The starting design was a 121-residue nanobody set against a Sigma-70-like protein from Roseateles toxinivorans.

Target sequence: MRDAGVFDDIASHQAIGADLHQRDLDLLTMEWQGLSTKEISQRTGMTAASVDSRFQRINSRLKCQIRKASAKRAAAQGLLKPG

Starting nanobody: QVQLVESGGGSVQAGGSLRLSCAASGVTYIFNEMGWFRQAPGKQREFVAAIRSTRYTTYYADSVKGRFTITRDNAKNTMYLQMDSLKPEDTAVYYCNAIHYISKTDETDYWGQGTQVTVSS

Computed backbone of the complex, before any changes:
């Protein structure tokens, strides 16, 4: 049972969840937990610039303007681990 | 050994068009995702567009939707960005980016050196 989704359209469920790699989900989880870019960088080994670039890709995929909105949307869709 | 080389940048007047290319070499696989970022002087690098290897699904920043088109040719390991209706605000160095997923938790990403696009009014 892979429930990716929302959107009142079953096809778009897969598009949202299927377009996210595990690294993307980990980043969204850390954002949802309130970690700063510095804390995310330290946990992942990514540079701060790479964290920012990756969230810009994530935002585009989730059709959100900022990473807090992307994290909220992913959480609302059950994509994030509790934590 | 993996190299991404951008080409096709240059100067045009507002309303003009340019086509950027990003050729990949030194790889034996197809990148899971390729894309373009851009950076204007004094600004942070910003996402422009991306295209995935599967189904060629595309994503665009709102500021370029309807004006830019990203495509890829897996046989040539090359990605393209067609830029139409260019505005002075599109002036930036454009960087090619590619991602290869090694496993569920490991990936490698690559960046080109950038190509300058200048749009004058």
């Amino acid at each position: 049972m892979r429930d990716a989704g929302v959107f009142d359209d079953i096809a778009s469920h897969q598009a949202i969840g299927a377009d996210l790699h595990q690294r993307d989900l980990d980043l969204l989880t850390m954002e949802w937990q309130g970690l700063s870019t510095k804390e995310i960088s330290q946990r992942t080994g990514m540079t701060a610039a790479s964290v920012d670039s990756r969230f810009q890709r994530i935002n585009s995929r989730l059709k959100c303007q900022i990473r807090k909105a992307s994290a909220k949307r992913a959480a609302a869709q059950g994509l994030l681990k509790p934590g | 050994q993996v190299q991404l080389v951008e080409s096709g940048g240059g100067s045009v007047q507002a309303g003009g068009s340019l086509r950027l290319s990003c050729a990949a070499s030194g790889v034996t696989y197809i990148f899971n995702e390729m894309g373009w970022f851009r950076q204007a002087p004094g600004k942070q690098r910003e996402f422009v567009a991306a295209i995935r290897s599967t189904r060629y699904t595309t994503y665009y920043a709102d500021s370029v939707k309807g004006r830019f088109t990203i495509t890829r040719d897996n046989a040539k390991n090359t990605m393209y960005l067609q830029m139409d209706s260019l505005k002075p605000e599109d002036t930036a160095v454009y960087y090619c980016n590619a991602i290869h997923y090694i496993s569920k938790t490991d990936e490698t990403d690559y960046w080109g050196q950038g190509t300058q696009v200048t749009v004058s009014s």

All structures and binding effects here were computed, not measured in a laboratory. Numbering runs sequentially along each chain, without an antibody scheme.

The binder's framework residues F37, F47 and W111 lay against the target helix carrying S53, Q56, R57 and S60. Binder E33 formed salt bridges with target R57 and R61, as did binder E107 with target R54. In CDR2, R52 and Y59 reached target D19, while Y101 in CDR3 rested on target H21.

Round 1 compared Y59D+T105S+D109E with the start, and the computed effect on binding was positive. Y59 had hydrogen-bonded to target D19 and leaned on target R61; D59 gave up the former and added a salt bridge to the latter. In CDR3, S105 gained a backbone hydrogen bond to target R23, and the longer E109 reached target S50. Acid suits this arginine-rich surface, though no swap could be credited alone. The variant became the current lead.

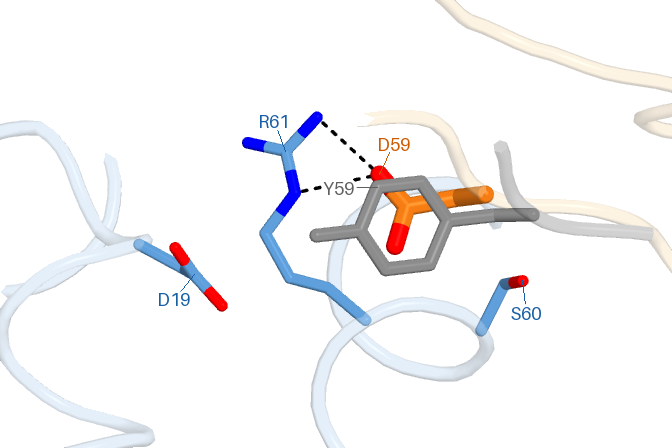
Y59D near target D19, S60 and R61, with the old side chain gray, the new one orange and target residues blue. The close-ups each come from a single predicted structure, whose polar contacts are dashed; the description keeps to bonds found in a majority of the models.

In round 2, E33D+I99R+D106Y was predicted to compromise affinity severely. No reliable pose emerged. Shortening E33 may have strained its salt bridges to target R57 and R61, and R99 would bring positive charge near target R54 and R57. Binder D106 had only grazed target R23.

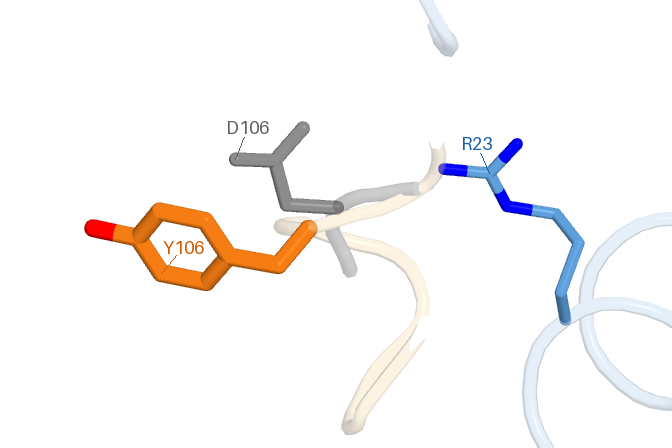
D106Y near target R23, overlaid on the earlier design's pose.

With Y56G+D59Y+K104R in place for round 3, modelled binding was weaker than for the current lead. Binder position 56 made no lasting contact either way, and R104 added a backbone hydrogen bond to target H21. Y59 still touched target R61 but could not form the salt bridge, a plausible source of the loss.

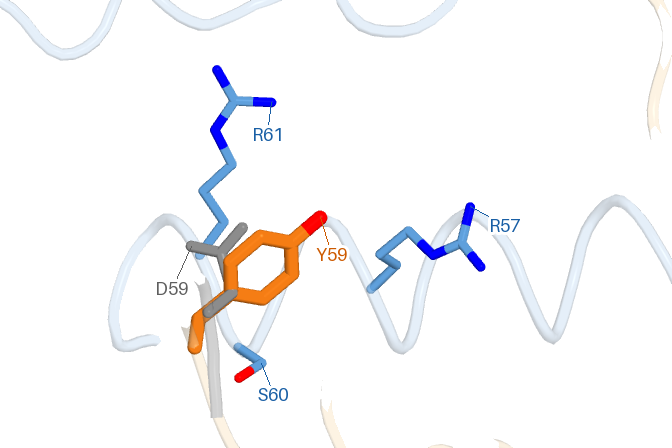
D59Y near target R57, S60 and R61.

For K104T, in round 4, binding was expected to stay level with the current lead. Threonine rested on target Q22 as lysine had, suggesting that this contact needed neither length nor charge. The swap was not kept.

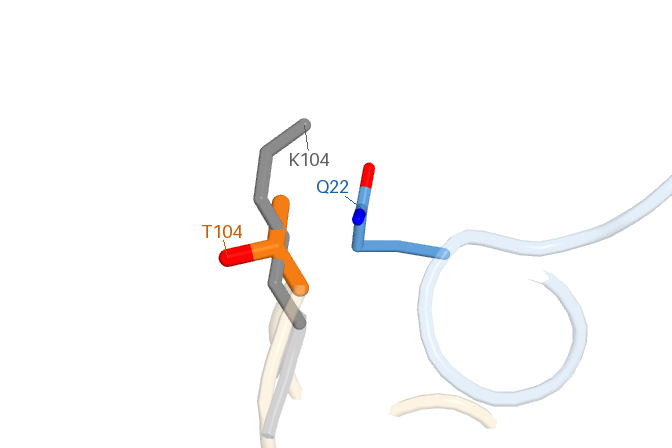
K104T beside target Q22.

Round 5 tested E33Q+I99Y+Y101N, which computed as strongly negative for binding. The variant could not be placed with confidence. Q33 lacked the charge that had paired with target R57 and R61, Y99 added bulk near target R54, and N101 removed the ring from target H21. Any of these could have contributed.

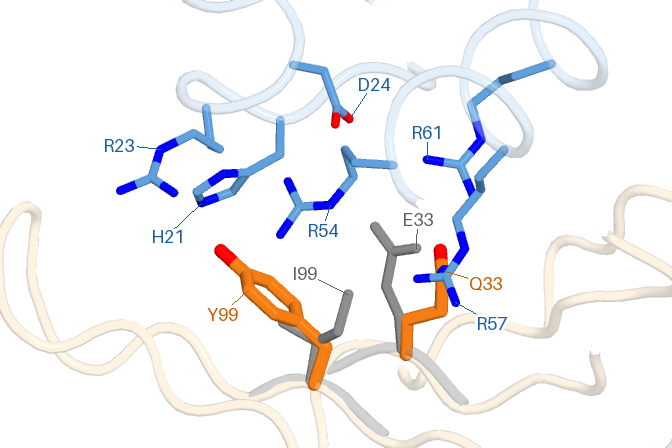
E33Q+I99Y near target H21, R54, R57 and R61, overlaid on the earlier design's pose.

The R52L+D59M+S105Q swaps of round 6 lowered predicted affinity. L52 still touched target D19 and M59 still touched target R61, but neither could keep its predecessor's salt bridge. Q105 traded the backbone hydrogen bond to target R23 for contact with target Q22. Packing apparently did not repay the lost polar interactions.

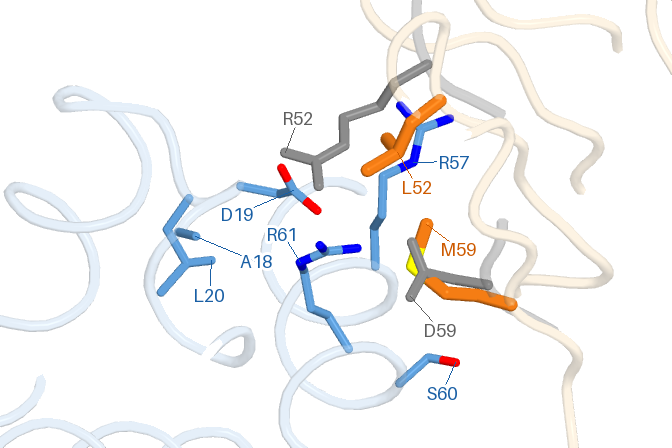
R52L+D59M near target D19, S60 and R61.

With D59R in round 7, predicted binding was far weaker than for the current lead, and no dependable pose was found. The acid paired with target R61 had become a like charge, making repulsion the likely cause.

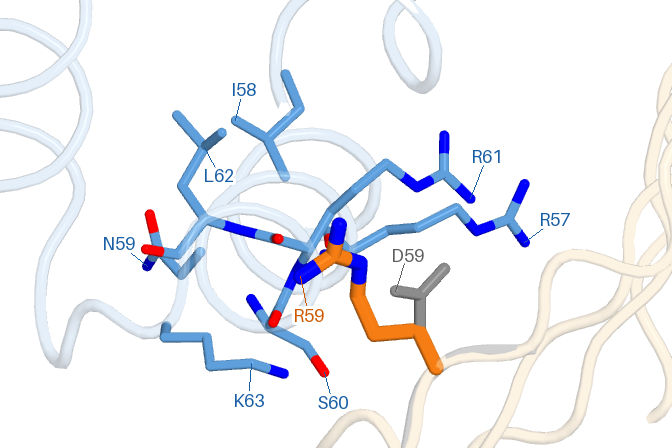
D59R near target S60, R61 and K63, overlaid on the earlier design's pose.

Once R52Y was introduced in round 8, binding was expected to increase. R52 had formed a salt bridge with target D19 but sat close to the positive target R61. Tyrosine gave up that bridge and lay against target R57 and R61, probably relieving repulsion while offering the arginines an aromatic face. Binder E33 exchanged target R61 for R54 as a partner, and binder I99 settled against target R54. This became the current lead.

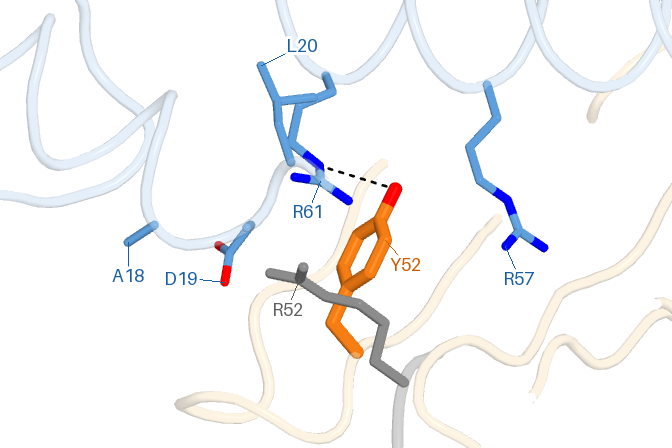
R52Y near target D19, R57 and R61.

Round 9 set N32D+H100Y+K104P against that design, with a positive computed result. Binder positions 32 and 100 had no stable target contact before or after. P104 stayed on target Q22 but lost a backbone hydrogen bond to target H21. Elsewhere, binder Y52 gained a hydrogen bond to target R57, binder T57 packed against target D19, and binder E107 paired with target R23, while E33 lost its bridge to target R54. The benefit may have been indirect, and could not be assigned to one swap. All three were carried forward.

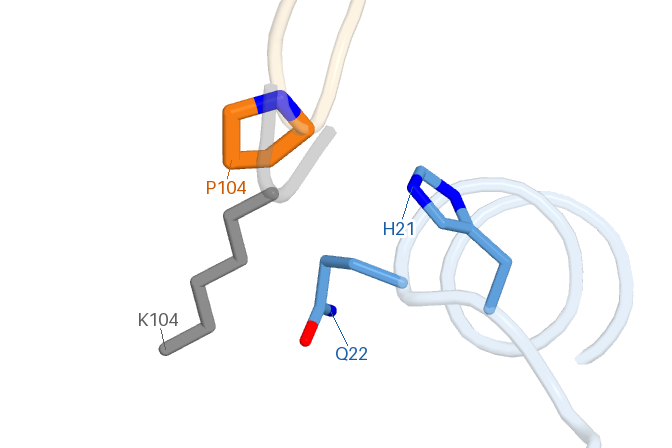
K104P beside target H21 and Q22.

In round 10, S105G was predicted to reduce affinity. The backbone hydrogen bond to target R23 disappeared, and binder P104 came off target Q22. Glycine can make the same backbone bonds as serine, so added loop flexibility was a reasonable explanation.

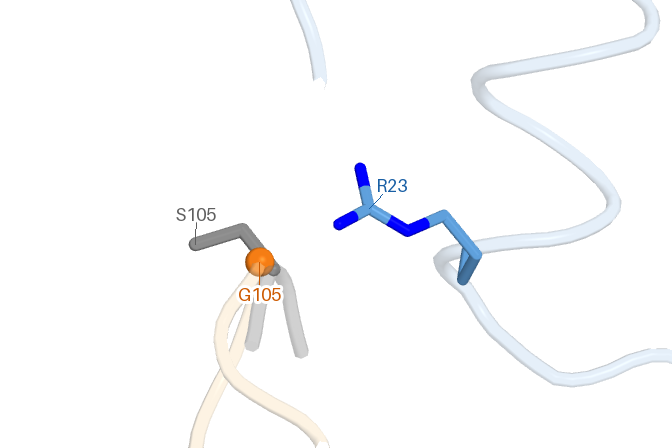
S105G beside target R23.

With A50G+Y101P+D106N in round 11, modelled binding was much weaker than for the current lead. Losing the A50 methyl in CDR2 left little contact with target R57, and binder Y52 stopped packing there too. P101 still touched target H21, though without an aromatic ring. A new hydrogen bond from N106 to target R23 did not compensate.

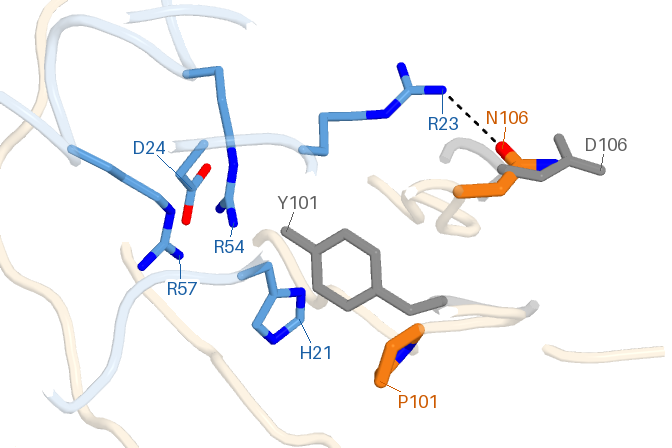
Y101P+D106N near target H21, R23 and R54.

For Y101S, in round 12, binding was expected to fall sharply. Serine hardly reached target H21, the pose shifted, and binder Y52 lost its hold on target R57. The tyrosine at 101 seemed to help seat the whole nanobody.

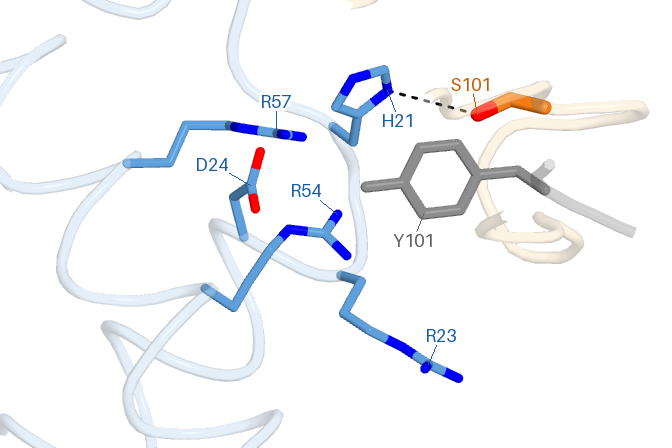
Y101S near target H21, D24 and R54.

Round 13 tried D59Y+D106N+E107L, and the computed effect was heavily negative. Y59 lost the salt bridge to target R61, and L107 lost those to target R23 and R54, instead lying against target H21 and R23. N106 made new hydrogen bonds, but the nanobody moved. Stripping acids from opposite a basic surface probably outweighed those gains.

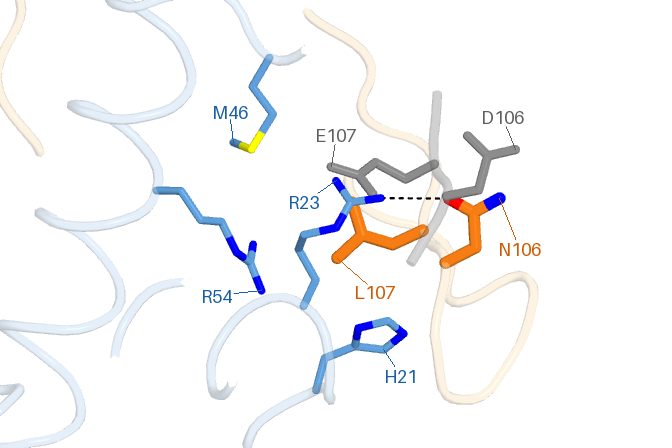
E107L+D106N near target H21, R23, M46 and R54.

The E33D+D59E+Y101F swaps of round 14 greatly reduced predicted affinity. D33 paired with target R61 instead of R57, and E59 with target K63 instead of R61. F101 stayed on target H21, but binder A50 and Y52 came away from target R57. Every charge was conserved, so acid length may have mattered, although the missing tyrosine hydroxyl could not be excluded.

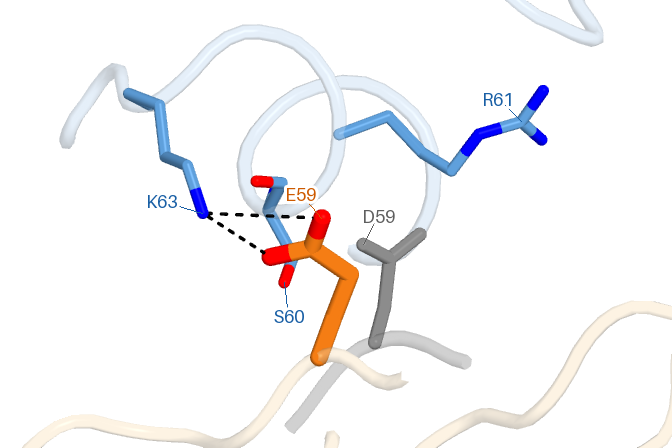
D59E near target S60, R61 and K63.

With Y101V in round 15, predicted binding was far below that of the current lead. Valine still touched target H21, yet target R23 lost both its backbone hydrogen bond with binder S105 and its salt bridge with binder E107. A small branched hydrophobe apparently could not support CDR3 as tyrosine did.

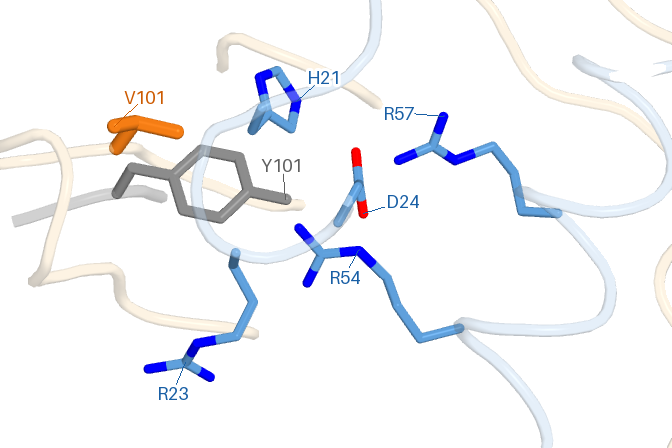
Y101V near target H21, R23 and R54.

Once D59S+Y101H+S105T was made in round 16, binding was expected to drop steeply. S59 hydrogen-bonded to target S60 in place of the salt bridge to target R61. H101 remained on target H21 and T105 kept the backbone bond to target R23, but binder Y52 lost its hydrogen bond to target R57. The missing acid and the smaller ring were both suspects.

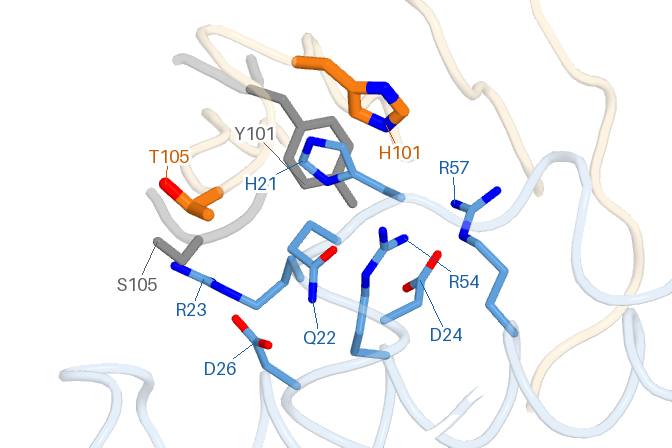
Y101H+S105T near target H21, Q22 and R23.

Round 17 tested I99Q, which computed as strongly negative for binding. Isoleucine had rested against target R54, whereas the glutamine variant had no trustworthy pose. This suggested a need for nonpolar packing there, perhaps along the arginine's hydrocarbon stem.

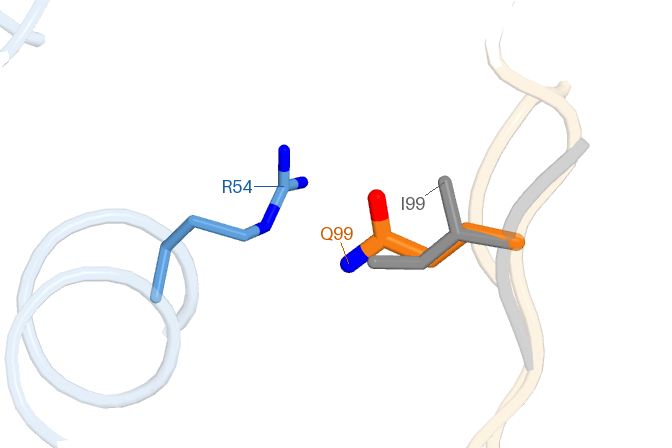
I99Q near target R54, overlaid on the earlier design's pose.

In round 18, T54E+Y101R+S105A was predicted to compromise affinity badly. Binder E54 found no steady partner. R101 hydrogen-bonded to target H21 but brought positive charge close to target R54, and A105 lost the backbone bond to target R23. Repulsion and a looser loop may both have counted.

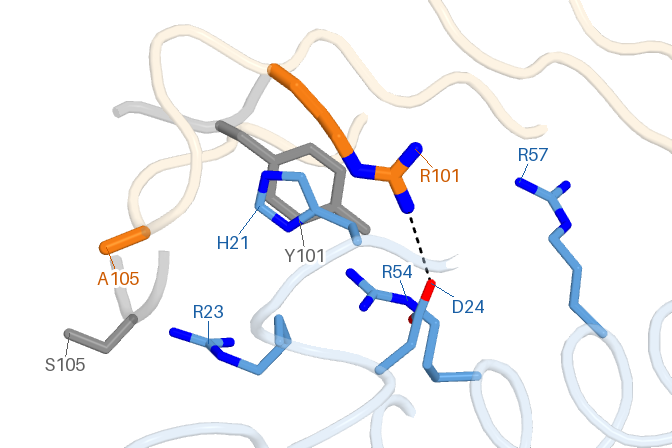
Y101R+S105A near target H21, R23 and R54.

With P104S in round 19, modelled binding was about the same as for the current lead. Serine kept the contact with target Q22, although binder T57 no longer packed against target D19. Proline's rigidity therefore seemed dispensable. The swap was not adopted.

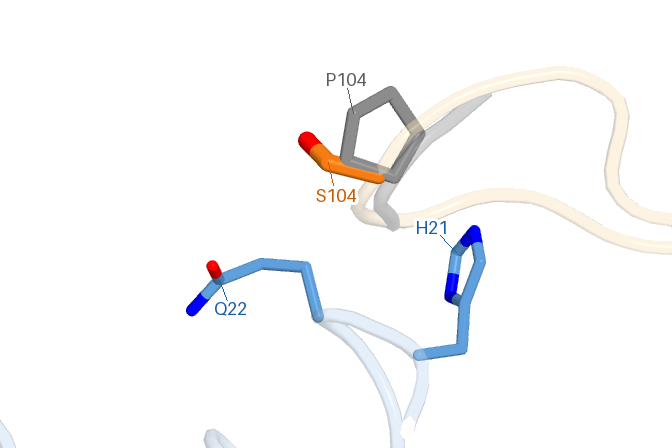
P104S beside target H21 and Q22.

The best design overall was the round 9 variant, carrying N32D+R52Y+Y59D+H100Y+K104P+T105S+D109E. It was predicted to bind far better than the start, with moderate confidence in the interface.

Final nanobody: QVQLVESGGGSVQAGGSLRLSCAASGVTYIFDEMGWFRQAPGKQREFVAAIYSTRYTTDYADSVKGRFTITRDNAKNTMYLQMDSLKPEDTAVYYCNAIYYISPSDETEYWGQGTQVTVSS

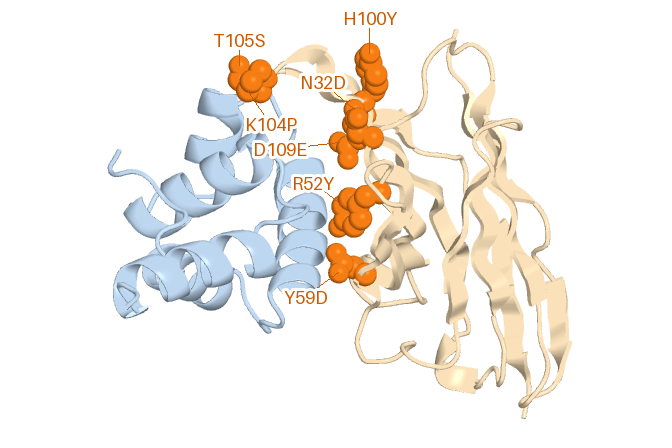
The final complex, with the target pale blue, the binder pale orange and side chains that differ from the start as orange spheres.

Against this target, the predictions favored a binder that met the arginines with well-placed acids: E33 at target R57, D59 at target R61, E107 at target R23 and R54, and E109 at target R54. They also favored uncharged packing around those arginines, with Y52 and A50 on target R57 and I99 on target R54. The framework aromatics F37, F47 and W111 covered the same helix, though they were never varied. In CDR3, the preference was for tyrosine at 101 against target H21 and serine at 105 beside target R23, while binder position 104 tolerated several side chains.

Single swaps argued against arginine at binder positions 52 and 59, glutamine at 99, small side chains at 101 and glycine at 105. Removing or resizing the acids at 33 and 59, or replacing E107 with a hydrophobe, was also disfavored in the predictions, though that evidence came mainly from combined swaps.